The surface this antibody Fv covered was a helical patch and its neighbouring loops, part charged and part hydrophobic, on a CbiX/SirB N-terminal domain-containing protein from a Leptospiraceae bacterium. Every structure and binding effect here was predicted from modelled interfaces, and none was measured.

The target: MRSNRGFILLDHGSRRAEANAVVEAVAGEIQNRRPDLSVAWAHLEICPPDLRSVVANMAEDGKREIIVHPFMLAPGKHAARDIPGLVATLESEYPQISFRVTAPIGAHPDLATIVLDRAKV

The starting heavy chain (HC) and light chain (LC): VH: EVQLLESGGGLEQPGGSLRLSCVVSGFTERINQQNWVRQAPGKGLEWVAIIGRIQNVKYHADSVKGRFTISRDDSKNTLFLQMNNLRAEDTAVYYCTTLASSEDDYLKEFWGQGTLVTVSS VL: DIVMTQSPLSLPVSPGEPASISCRSTQSLLFLDYNFVDWYLQKPGQSPQLLIYLADDRASGVPDRFSGSGSGTYFTLKISRVEAEDFGVYYCVQSLQFPGTFGQGTKLEIK

Co-folded model of the target and the binder:
Amino acid sequence: MRSNRGFILLDHGSRRAEANAVVEAVAGEIQNRRPDLSVAWAHLEICPPDLRSVVANMAEDGKREIIVHPFMLAPGKHAARDIPGLVATLESEYPQISFRVTAPIGAHPDLATIVLDRAKV
Amino acid sequence: EVQLLESGGGLEQPGGSLRLSCVVSGFTERINQQNWVRQAPGKGLEWVAIIGRIQNVKYHADSVKGRFTISRDDSKNTLFLQMNNLRAEDTAVYYCTTLASSEDDYLKEFWGQGTLVTVSS
Amino acid sequence: DIVMTQSPLSLPVSPGEPASISCRSTQSLLFLDYNFVDWYLQKPGQSPQLLIYLADDRASGVPDRFSGSGSGTYFTLKISRVEAEDFGVYYCVQSLQFPGTFGQGTKLEIK
């Protein structure tokens, strides 16, 4: 069944494949939990896929809404400055698509649970 | 040391064209964004066009959209503004600017001396 | 477009005194926990220079008598003690919506 809503995890990108695999794994888990969304990942720079190419694919699939989640605990000044321009460019190129950028993970309450679980305390 | 040298300004008639150039040298920092900003005689500042480093971000002010085009030749470290269909209200000093940052997120912004464009009959 | 409105438009000040300039936007400039307002000074006969970016971060080489504050739609530039080299026109600019838009300018001048 085709979803009208895209959901993209956006990180910085890395030269290390192991680092890039993290956002891909989380995107897969979100997709498993939300079959009603079309979930993908993208990188700001360094390696494919970039945000533009992921959005192009979703536009071809007929998406009308794309949600972009900065997959970062707290975006630094570079990322925070780059994202508005990038999204504005995409909004101009795809006027049929509504774009929304969510808050990053930040200090979400569940993050403490994840940290304690990893520490096995 | 950083240098930005604009050229290409001058007198032109309405409907004419000019091409501004900005040669950029001396950078050791990461370039984040390059811009053209103009200032009409006795007036304030106006952003004209922006070219970013990431994913071909280019933006033009509504007042010049369709008439002016920002571009960059990375092999020559030169920023351009192609100005077509000039109007009297385009009369201004045109500055090139470069926004750069250190690895530690401190921003520096460098401005050229400006080049005068006069559009009159 | 986001409109930036500065106040005052002219600010006479004696050297050694403090100065305060405000800027209001028609939309919130808060994005990803940063406020996308920059402040510039243009001295007579010179190109503009960046003073403050992201509302409260001082650009490299800018003296600590300059400070920025504010959030959302209201922002302030303060000079704790005006020096002779501080006179000129101050602009705020929003950098959230591309391309950015400048306020009308505030002329800081000798009283």
């Amino acid at each position: 069944m085709r979803s009208n809503r895209g959901f993209i995890l956006l990180d910085h990108g890395s030269r290390r494949a192991e680092a890039n695999a993290v956002v891909e794994a989380v995107a897969g888990e979100i997709q498993n939990r939300r079959p009603d969304l079309s979930v993908a990942w993208a990188h700001l720079e360094i390696c494919p896929p970039d945000l533009r190419s992921v959005v192009a694919n979703m536009a071809e699939d007929g998406k009308r809404e794309i949600i972009v989640h900065p997959f970062m605990l707290a975006p630094g000044k570079h990322a925070a400055r780059d994202i508005p321009g990038l999204v504005a460019t995409l909004e101009s190129e795809y006027p049929q698509i509504s774009f929304r950028v969510t808050a990053p993970i930040g200090a979400h309450p569940d993050l403490a649970t994840i940290v304690l679980d990893r520490a096995k305390v | 040391e950083v240098q930005l040298l604009e050229s290409g300004g001058g007198l032109e008639q309405p409907g004419g064209s000019l091409r501004l150039s900005c040669v950029v040298s001396g950078f050791t920092e990461r370039i984040n964004q390059q811009n053209w900003v103009r200032q009409a005689p006795g007036k304030g500042l106006e952003w004209v066009a922006i070219i970013g480093r990431i994913q071909n971000v280019k933006y033009h002010a509504d007042s010049v959209k369709g008439r002016f085009t920002i571009s960059r030749d990375d092999s020559k470290n030169t920023l351009f503004l192609q100005m077509n269909n000039l109007r009297a209200e385009d009369t201004a000093v045109y500055y090139c600017t470069t926004l750069a940052s250190s690895e530690d997120d401190y921003l520096k912004e460098f401005w050229g001396q400006g080049t005068l464009v006069t559009v009159s009959s | 477009d986001i409109v930036m409105t500065q106040s005052p438009l002219s600010l006479p000040v004696s050297p050694g005194e403090p100065a305060s300039i405000s800027c209001r936007s028609t939309q919130s400039l808060l994005f990803l926990d940063y406020n996308f307002v920059d402040w510039y000074l243009q001295k007579p006969g010179q190109s503009p220079q960046l003073l403050i970016y992201l509302a409260d971060d001082r650009a490299s080489g800018v003296p600590d008598r300059f400070s920025g504050s504010g959030s959302g739609t209201y922002f302030t530039l303060k000079i704790s003690r005006v020096e002779a080299e501080d006179f000129g026109v101050y602009y705020c600019v929003q950098s959230l919506q591309f391309p950015g838009t400048f306020g009308q300018g505030t002329k800081l001048e000798i009283k």

Numbering runs sequentially along each chain, and residues without an HC or LC label belong to the target.

Consider first R to Y at HC positions 30 and 53, where both arginines formed salt bridges with E45. Relative to the starting design, predicted affinity fell sharply. No reliable pose emerged, perhaps because neutral tyrosines left that glutamate without a positive partner.

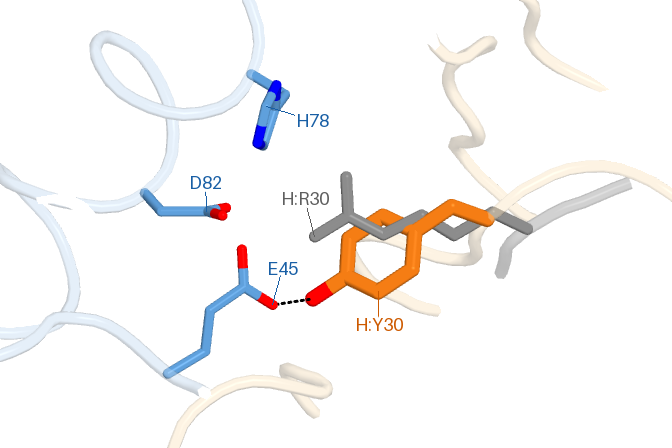
R to Y at HC position 30, near E45, H78 and D82, with old side chains gray, new ones orange and target residues blue in all close-ups. Only one of the repeated predictions is pictured each time, with dashes for its possible hydrogen bonds; the text goes by what most predictions agree on, which may be fewer bonds.

Next came S to F at HC position 101 and L to M at HC position 107, which had grazed H78 and R81, respectively. After these substitutions, the binder showed a predicted gain in affinity and became the current lead. The phenylalanine lay against K77, H78 and R81, while the methionine stayed peripheral. The ring probably filled space that serine left open, though neither change was tested alone.

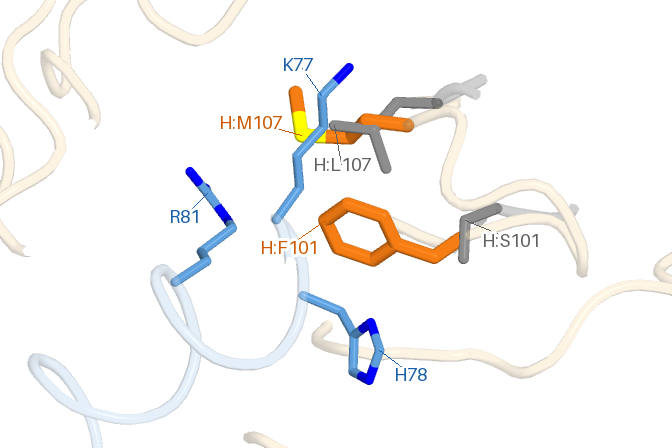
S to F at HC position 101 and L to M at HC position 107, with K77, H78 and R81.

Y to V at LC position 53 and S to G at LC position 95 replaced a tyrosine brushing K77 and a serine hydrogen-bonded to R81. In terms of predicted binding, this was neither gain nor loss. Valine only skimmed R81 and glycine made no lasting contact, so the serine's bond seemed dispensable.

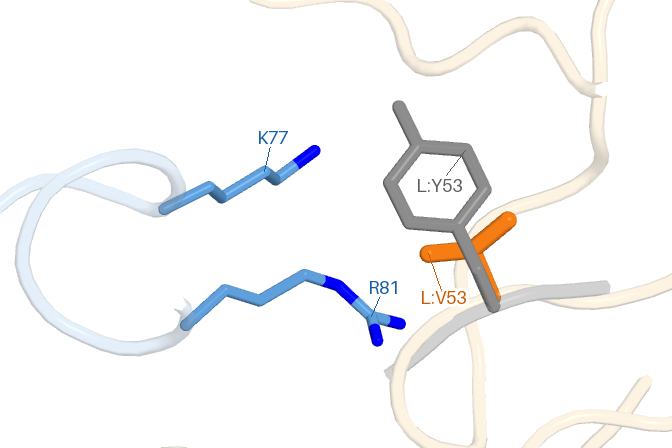
Y to V at LC position 53, with K77 and R81.

Another variant paired G to R at HC position 52, previously without steady contact, with L to I at LC position 32, which nestled against P70, P75, A80 and P104. Judged against the current lead, it conferred diminished binding in the model. Isoleucine kept only P75 and P104, arginine barely reached the target, and HC Q55 lost backbone hydrogen bonds. Either substitution might have disturbed the fit.

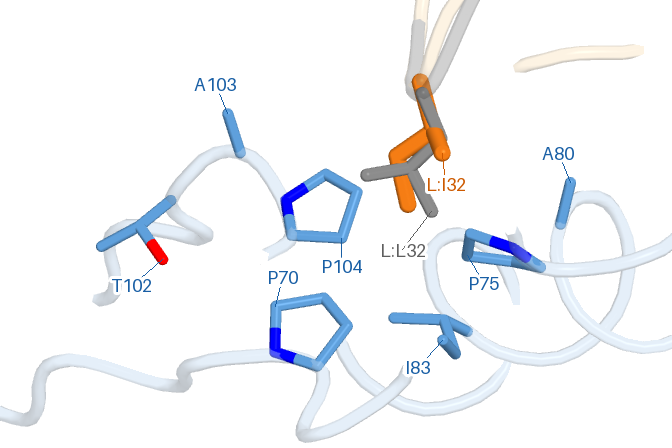
L to I at LC position 32, with P70, P75, A80 and P104.

R to K at HC position 30 and D to N at LC position 57 altered the salt-bridge partners of E45 and K77. Basically, this pushed predicted binding nowhere. Both bridges vanished, suggesting that neither was essential, perhaps because HC R53 still served E45.

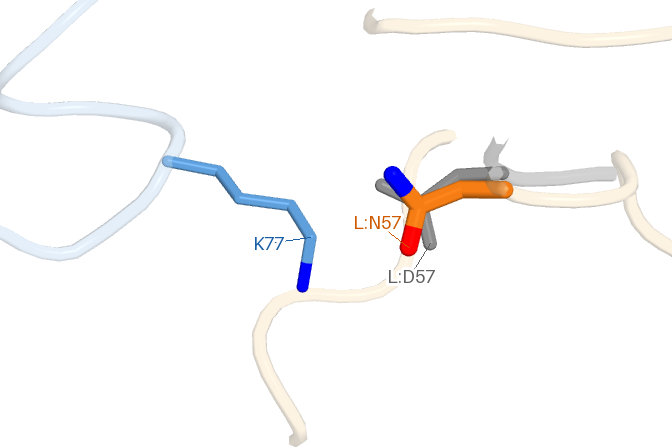
D to N at LC position 57, with K77.

Then came R to W at HC position 53, E45's other partner, and V to A at HC position 57, which rested on L86. With these swapped in, the Fv ended up a weaker predicted binder. Tryptophan found no steady contact, and alanine touched T89 instead. Lost charge pairing and reduced hydrophobic cover were both plausible causes.

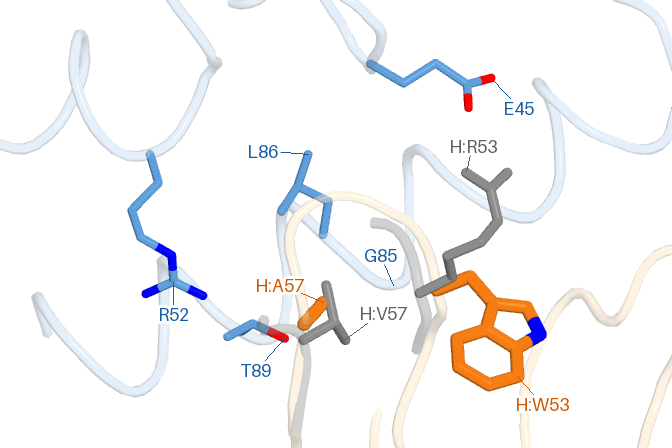
V to A at HC position 57 and R to W at HC position 53, with E45, L86 and T89.

Consider F to L at LC position 36, which contacted A80 and R81, alongside F to Y at LC position 98, which contacted G85. Predicted affinity was raised, and this became the current lead. Leucine kept only A80, but tyrosine spread across P84, G85 and A88. Broader coverage of these small helix residues may have outweighed the lost contacts.

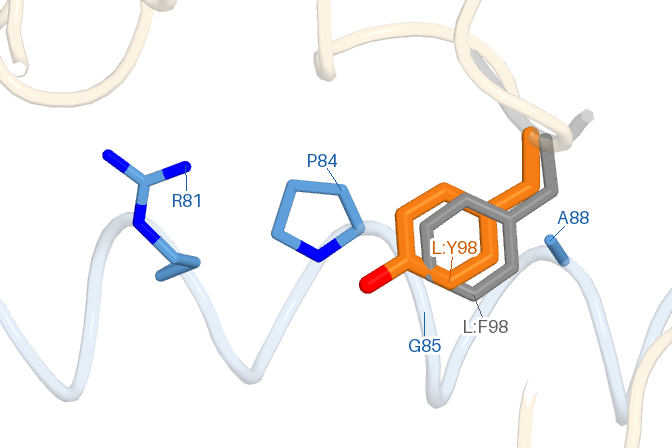
F to Y at LC position 98, with P84, G85 and A88.

L to I at HC position 99, then barely reaching R81, accompanied F to M at HC position 101, which covered K77, H78 and R81. Afterwards, the binder showed parity with the current lead in computed affinity. Isoleucine made no steady contact, while methionine retained K77 and H78, so an aromatic ring appeared optional there.

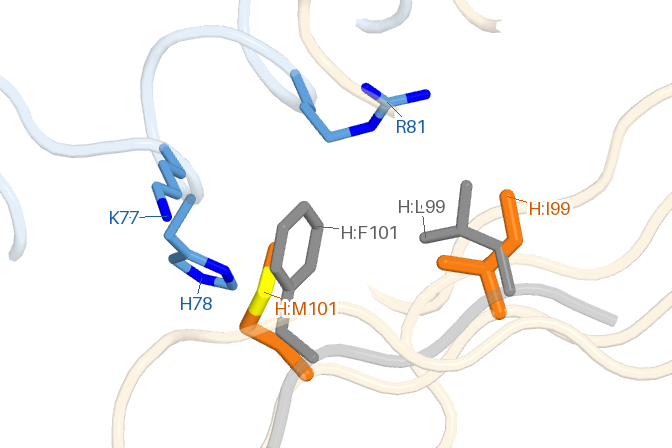
F to M at HC position 101 and L to I at HC position 99, with K77, H78 and R81.

D to N at LC position 38 and D to S at LC position 57 replaced aspartates paired with R81 and K77. For predicted binding, this was a large step backward, with no dependable pose. Since LC position 57 had tolerated losing its charge, suspicion fell on LC position 38 or on removing both charges beside this basic patch.

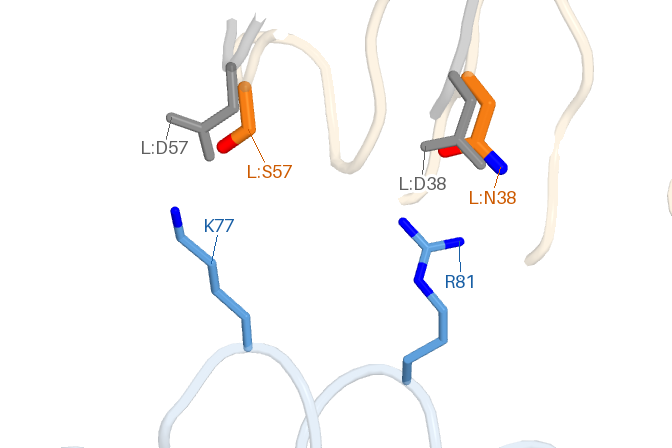
D to S at LC position 57 and D to N at LC position 38, overlaid on the earlier pose with K77 and R81.

The next variant combined V to L at HC position 57, against G85 and L86, with S to Y at LC position 95, hydrogen-bonded to R81. Judged against the current lead, it conferred no real change in modelled binding. Leucine kept the same neighbours, and tyrosine both bonded to and leaned on R81. Both sites apparently had room, but extra bulk earned nothing.

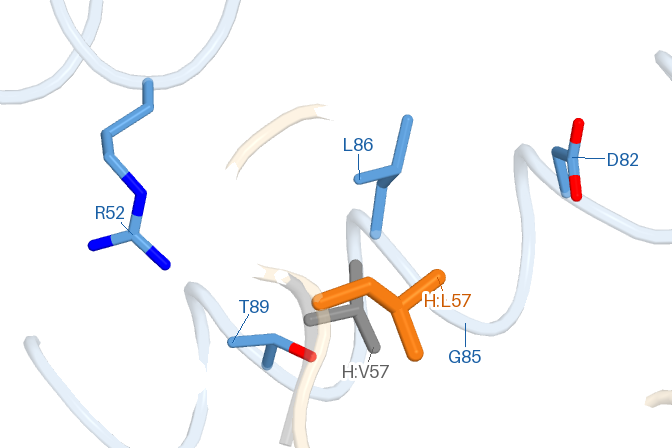
V to L at HC position 57, with G85, L86 and T89.

F to W at HC position 101, against K77, H78 and R81, came with D to N at LC position 57, K77's salt-bridge partner. Essentially, predicted binding went nowhere. Tryptophan covered the same residues, and the bridge again seemed expendable.

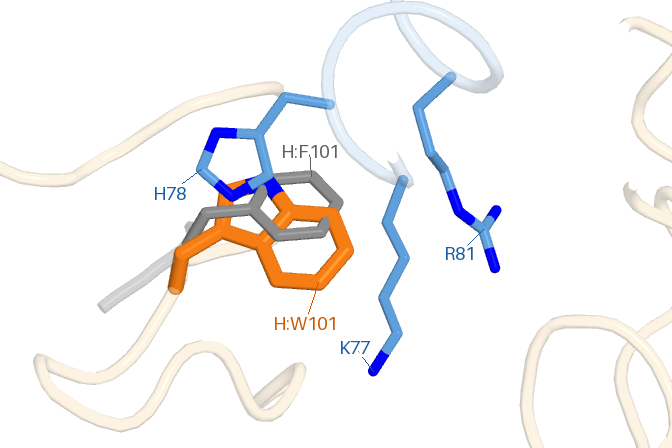
F to W at HC position 101, with K77, H78 and R81.

F to I at HC position 101, on that same patch, was joined by F to L at LC position 31, which touched A80, I83, P84 and V101. The swap left a binder predicted to be weaker. Isoleucine preserved its site's contacts, whereas leucine lost A80 and I83, hinting that this hydrophobic surface needed the larger ring.

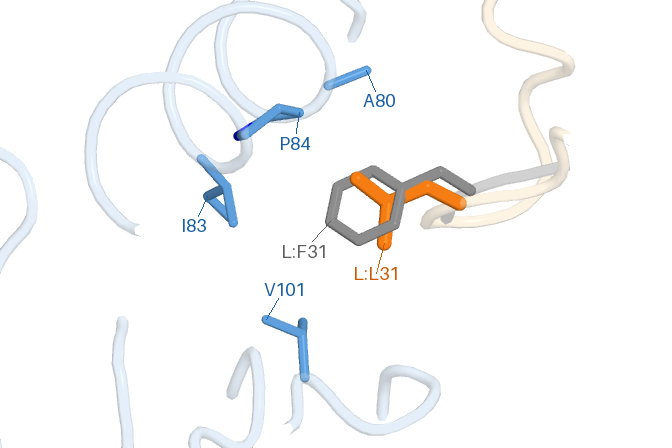
F to L at LC position 31, with A80, I83, P84 and V101.

Consider Y to T at LC position 34 and Y to M at LC position 98. The former tyrosine hydrogen-bonded to the P75 backbone and lay along G76, K77 and A80; the latter covered P84, G85 and A88. Predicted affinity was greatly lowered, and the pose became uncertain. Removing two broad rings probably cost too much packing, though their shares could not be separated.

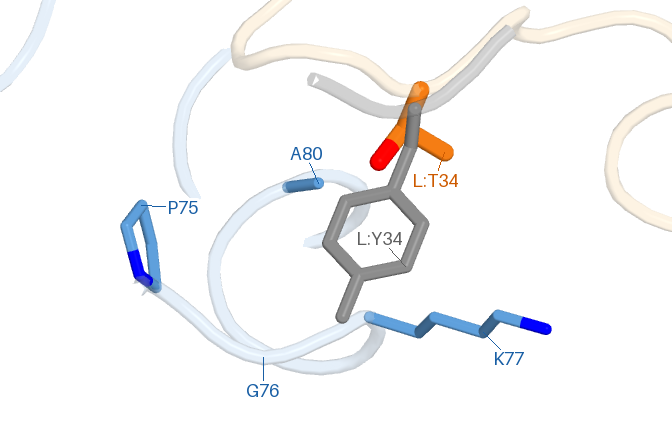
Y to T at LC position 34, with P75, G76, K77 and A80.

N to D at HC position 32, hydrogen-bonded to D82, was combined with G to R at HC position 52, which had no steady contact. After this, the binder showed a computed gain in affinity and became the current lead. Aspartate formed a salt bridge with R81, while arginine formed one with D82 and hydrogen-bonded to the R81 backbone. Each also sat near a like charge, and LC D38 and LC D57 lost their bridges. The new charges may have worked as a pair, since this arginine had appeared earlier in a losing variant without the aspartate.

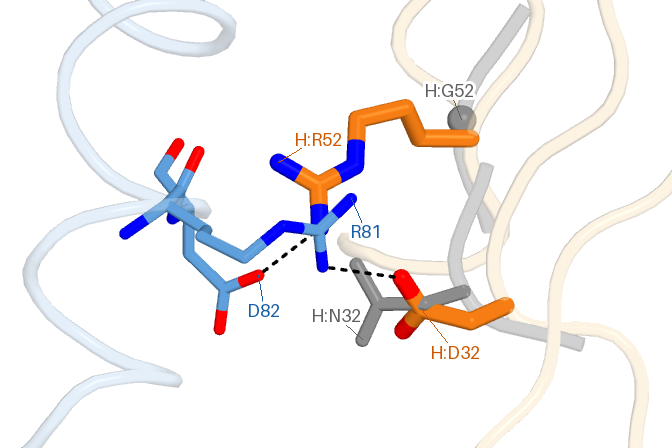
N to D at HC position 32 and G to R at HC position 52, with R81 and D82.

F to T at LC position 31 and L to I at LC position 32 changed neighbours that together covered P70, P75, A80, I83, P84, V101 and P104. In predicted binding, this was a long step backward, yielding no trustworthy pose. Small, polar threonine and the differently branched isoleucine probably fitted this nonpolar surface poorly.

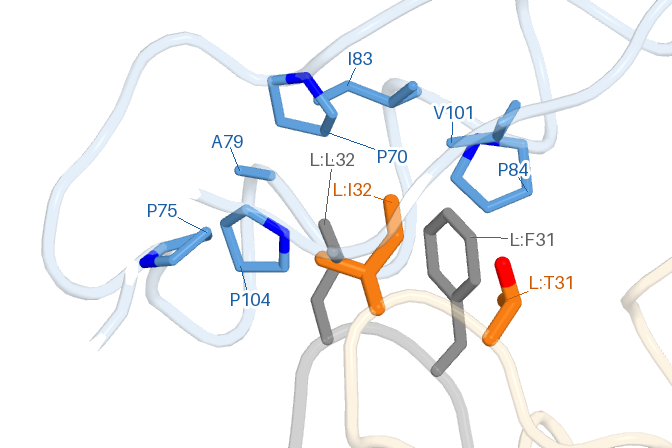
L to I at LC position 32 and F to T at LC position 31, with P70, P75, I83, P84, V101 and P104.

I to F at HC position 31, without steady contact, came with K to T at HC position 58, which grazed T89. Against the current lead, they conferred diminished predicted binding. Their own contacts were unchanged and did not explain this, though HC R52, HC V57 and HC Y59 lost some packing.

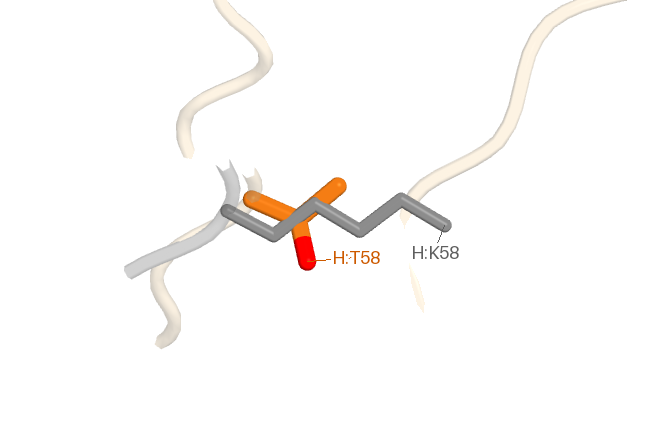
K to T at HC position 58, with no target residue close enough to draw.

The best design therefore carried HC D32, R52, F101 and M107, with LC L36 and Y98. It was predicted to bind far better than the start, through an interface modelled with moderate confidence.

Its sequence: VH: EVQLLESGGGLEQPGGSLRLSCVVSGFTERIDQQNWVRQAPGKGLEWVAIIRRIQNVKYHADSVKGRFTISRDDSKNTLFLQMNNLRAEDTAVYYCTTLAFSEDDYMKEFWGQGTLVTVSS VL: DIVMTQSPLSLPVSPGEPASISCRSTQSLLFLDYNLVDWYLQKPGQSPQLLIYLADDRASGVPDRFSGSGSGTYFTLKISRVEAEDFGVYYCVQSLQYPGTFGQGTKLEIK

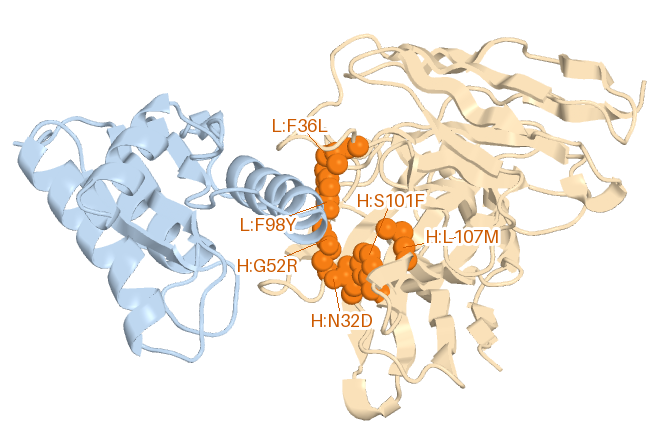
The final complex, with the target pale blue, the binder pale orange and side chains differing from the start as orange spheres.

So what did this target want? The predictions favored hydrophobic cover from LC F31 and LC L32 around I83, V101 and the nearby prolines, with tyrosines at LC positions 34 and 98 over G76 and G85. Against K77 and H78, they favored a large side chain at HC position 101, whether phenylalanine, tryptophan or methionine. They also favored complementary charges, with HC D32 and HC R52 facing R81 and D82, and HC R53 facing E45, alongside the backbone hydrogen bonds of HC Q55.

The predictions argued against shrinking those LC aromatics, putting isoleucine at LC position 32, replacing HC R53 with an aromatic, or neutralizing LC D38 and LC D57 together, at least before R81 had another acidic partner. Because the substitutions came in pairs, each single-position preference remained an inference.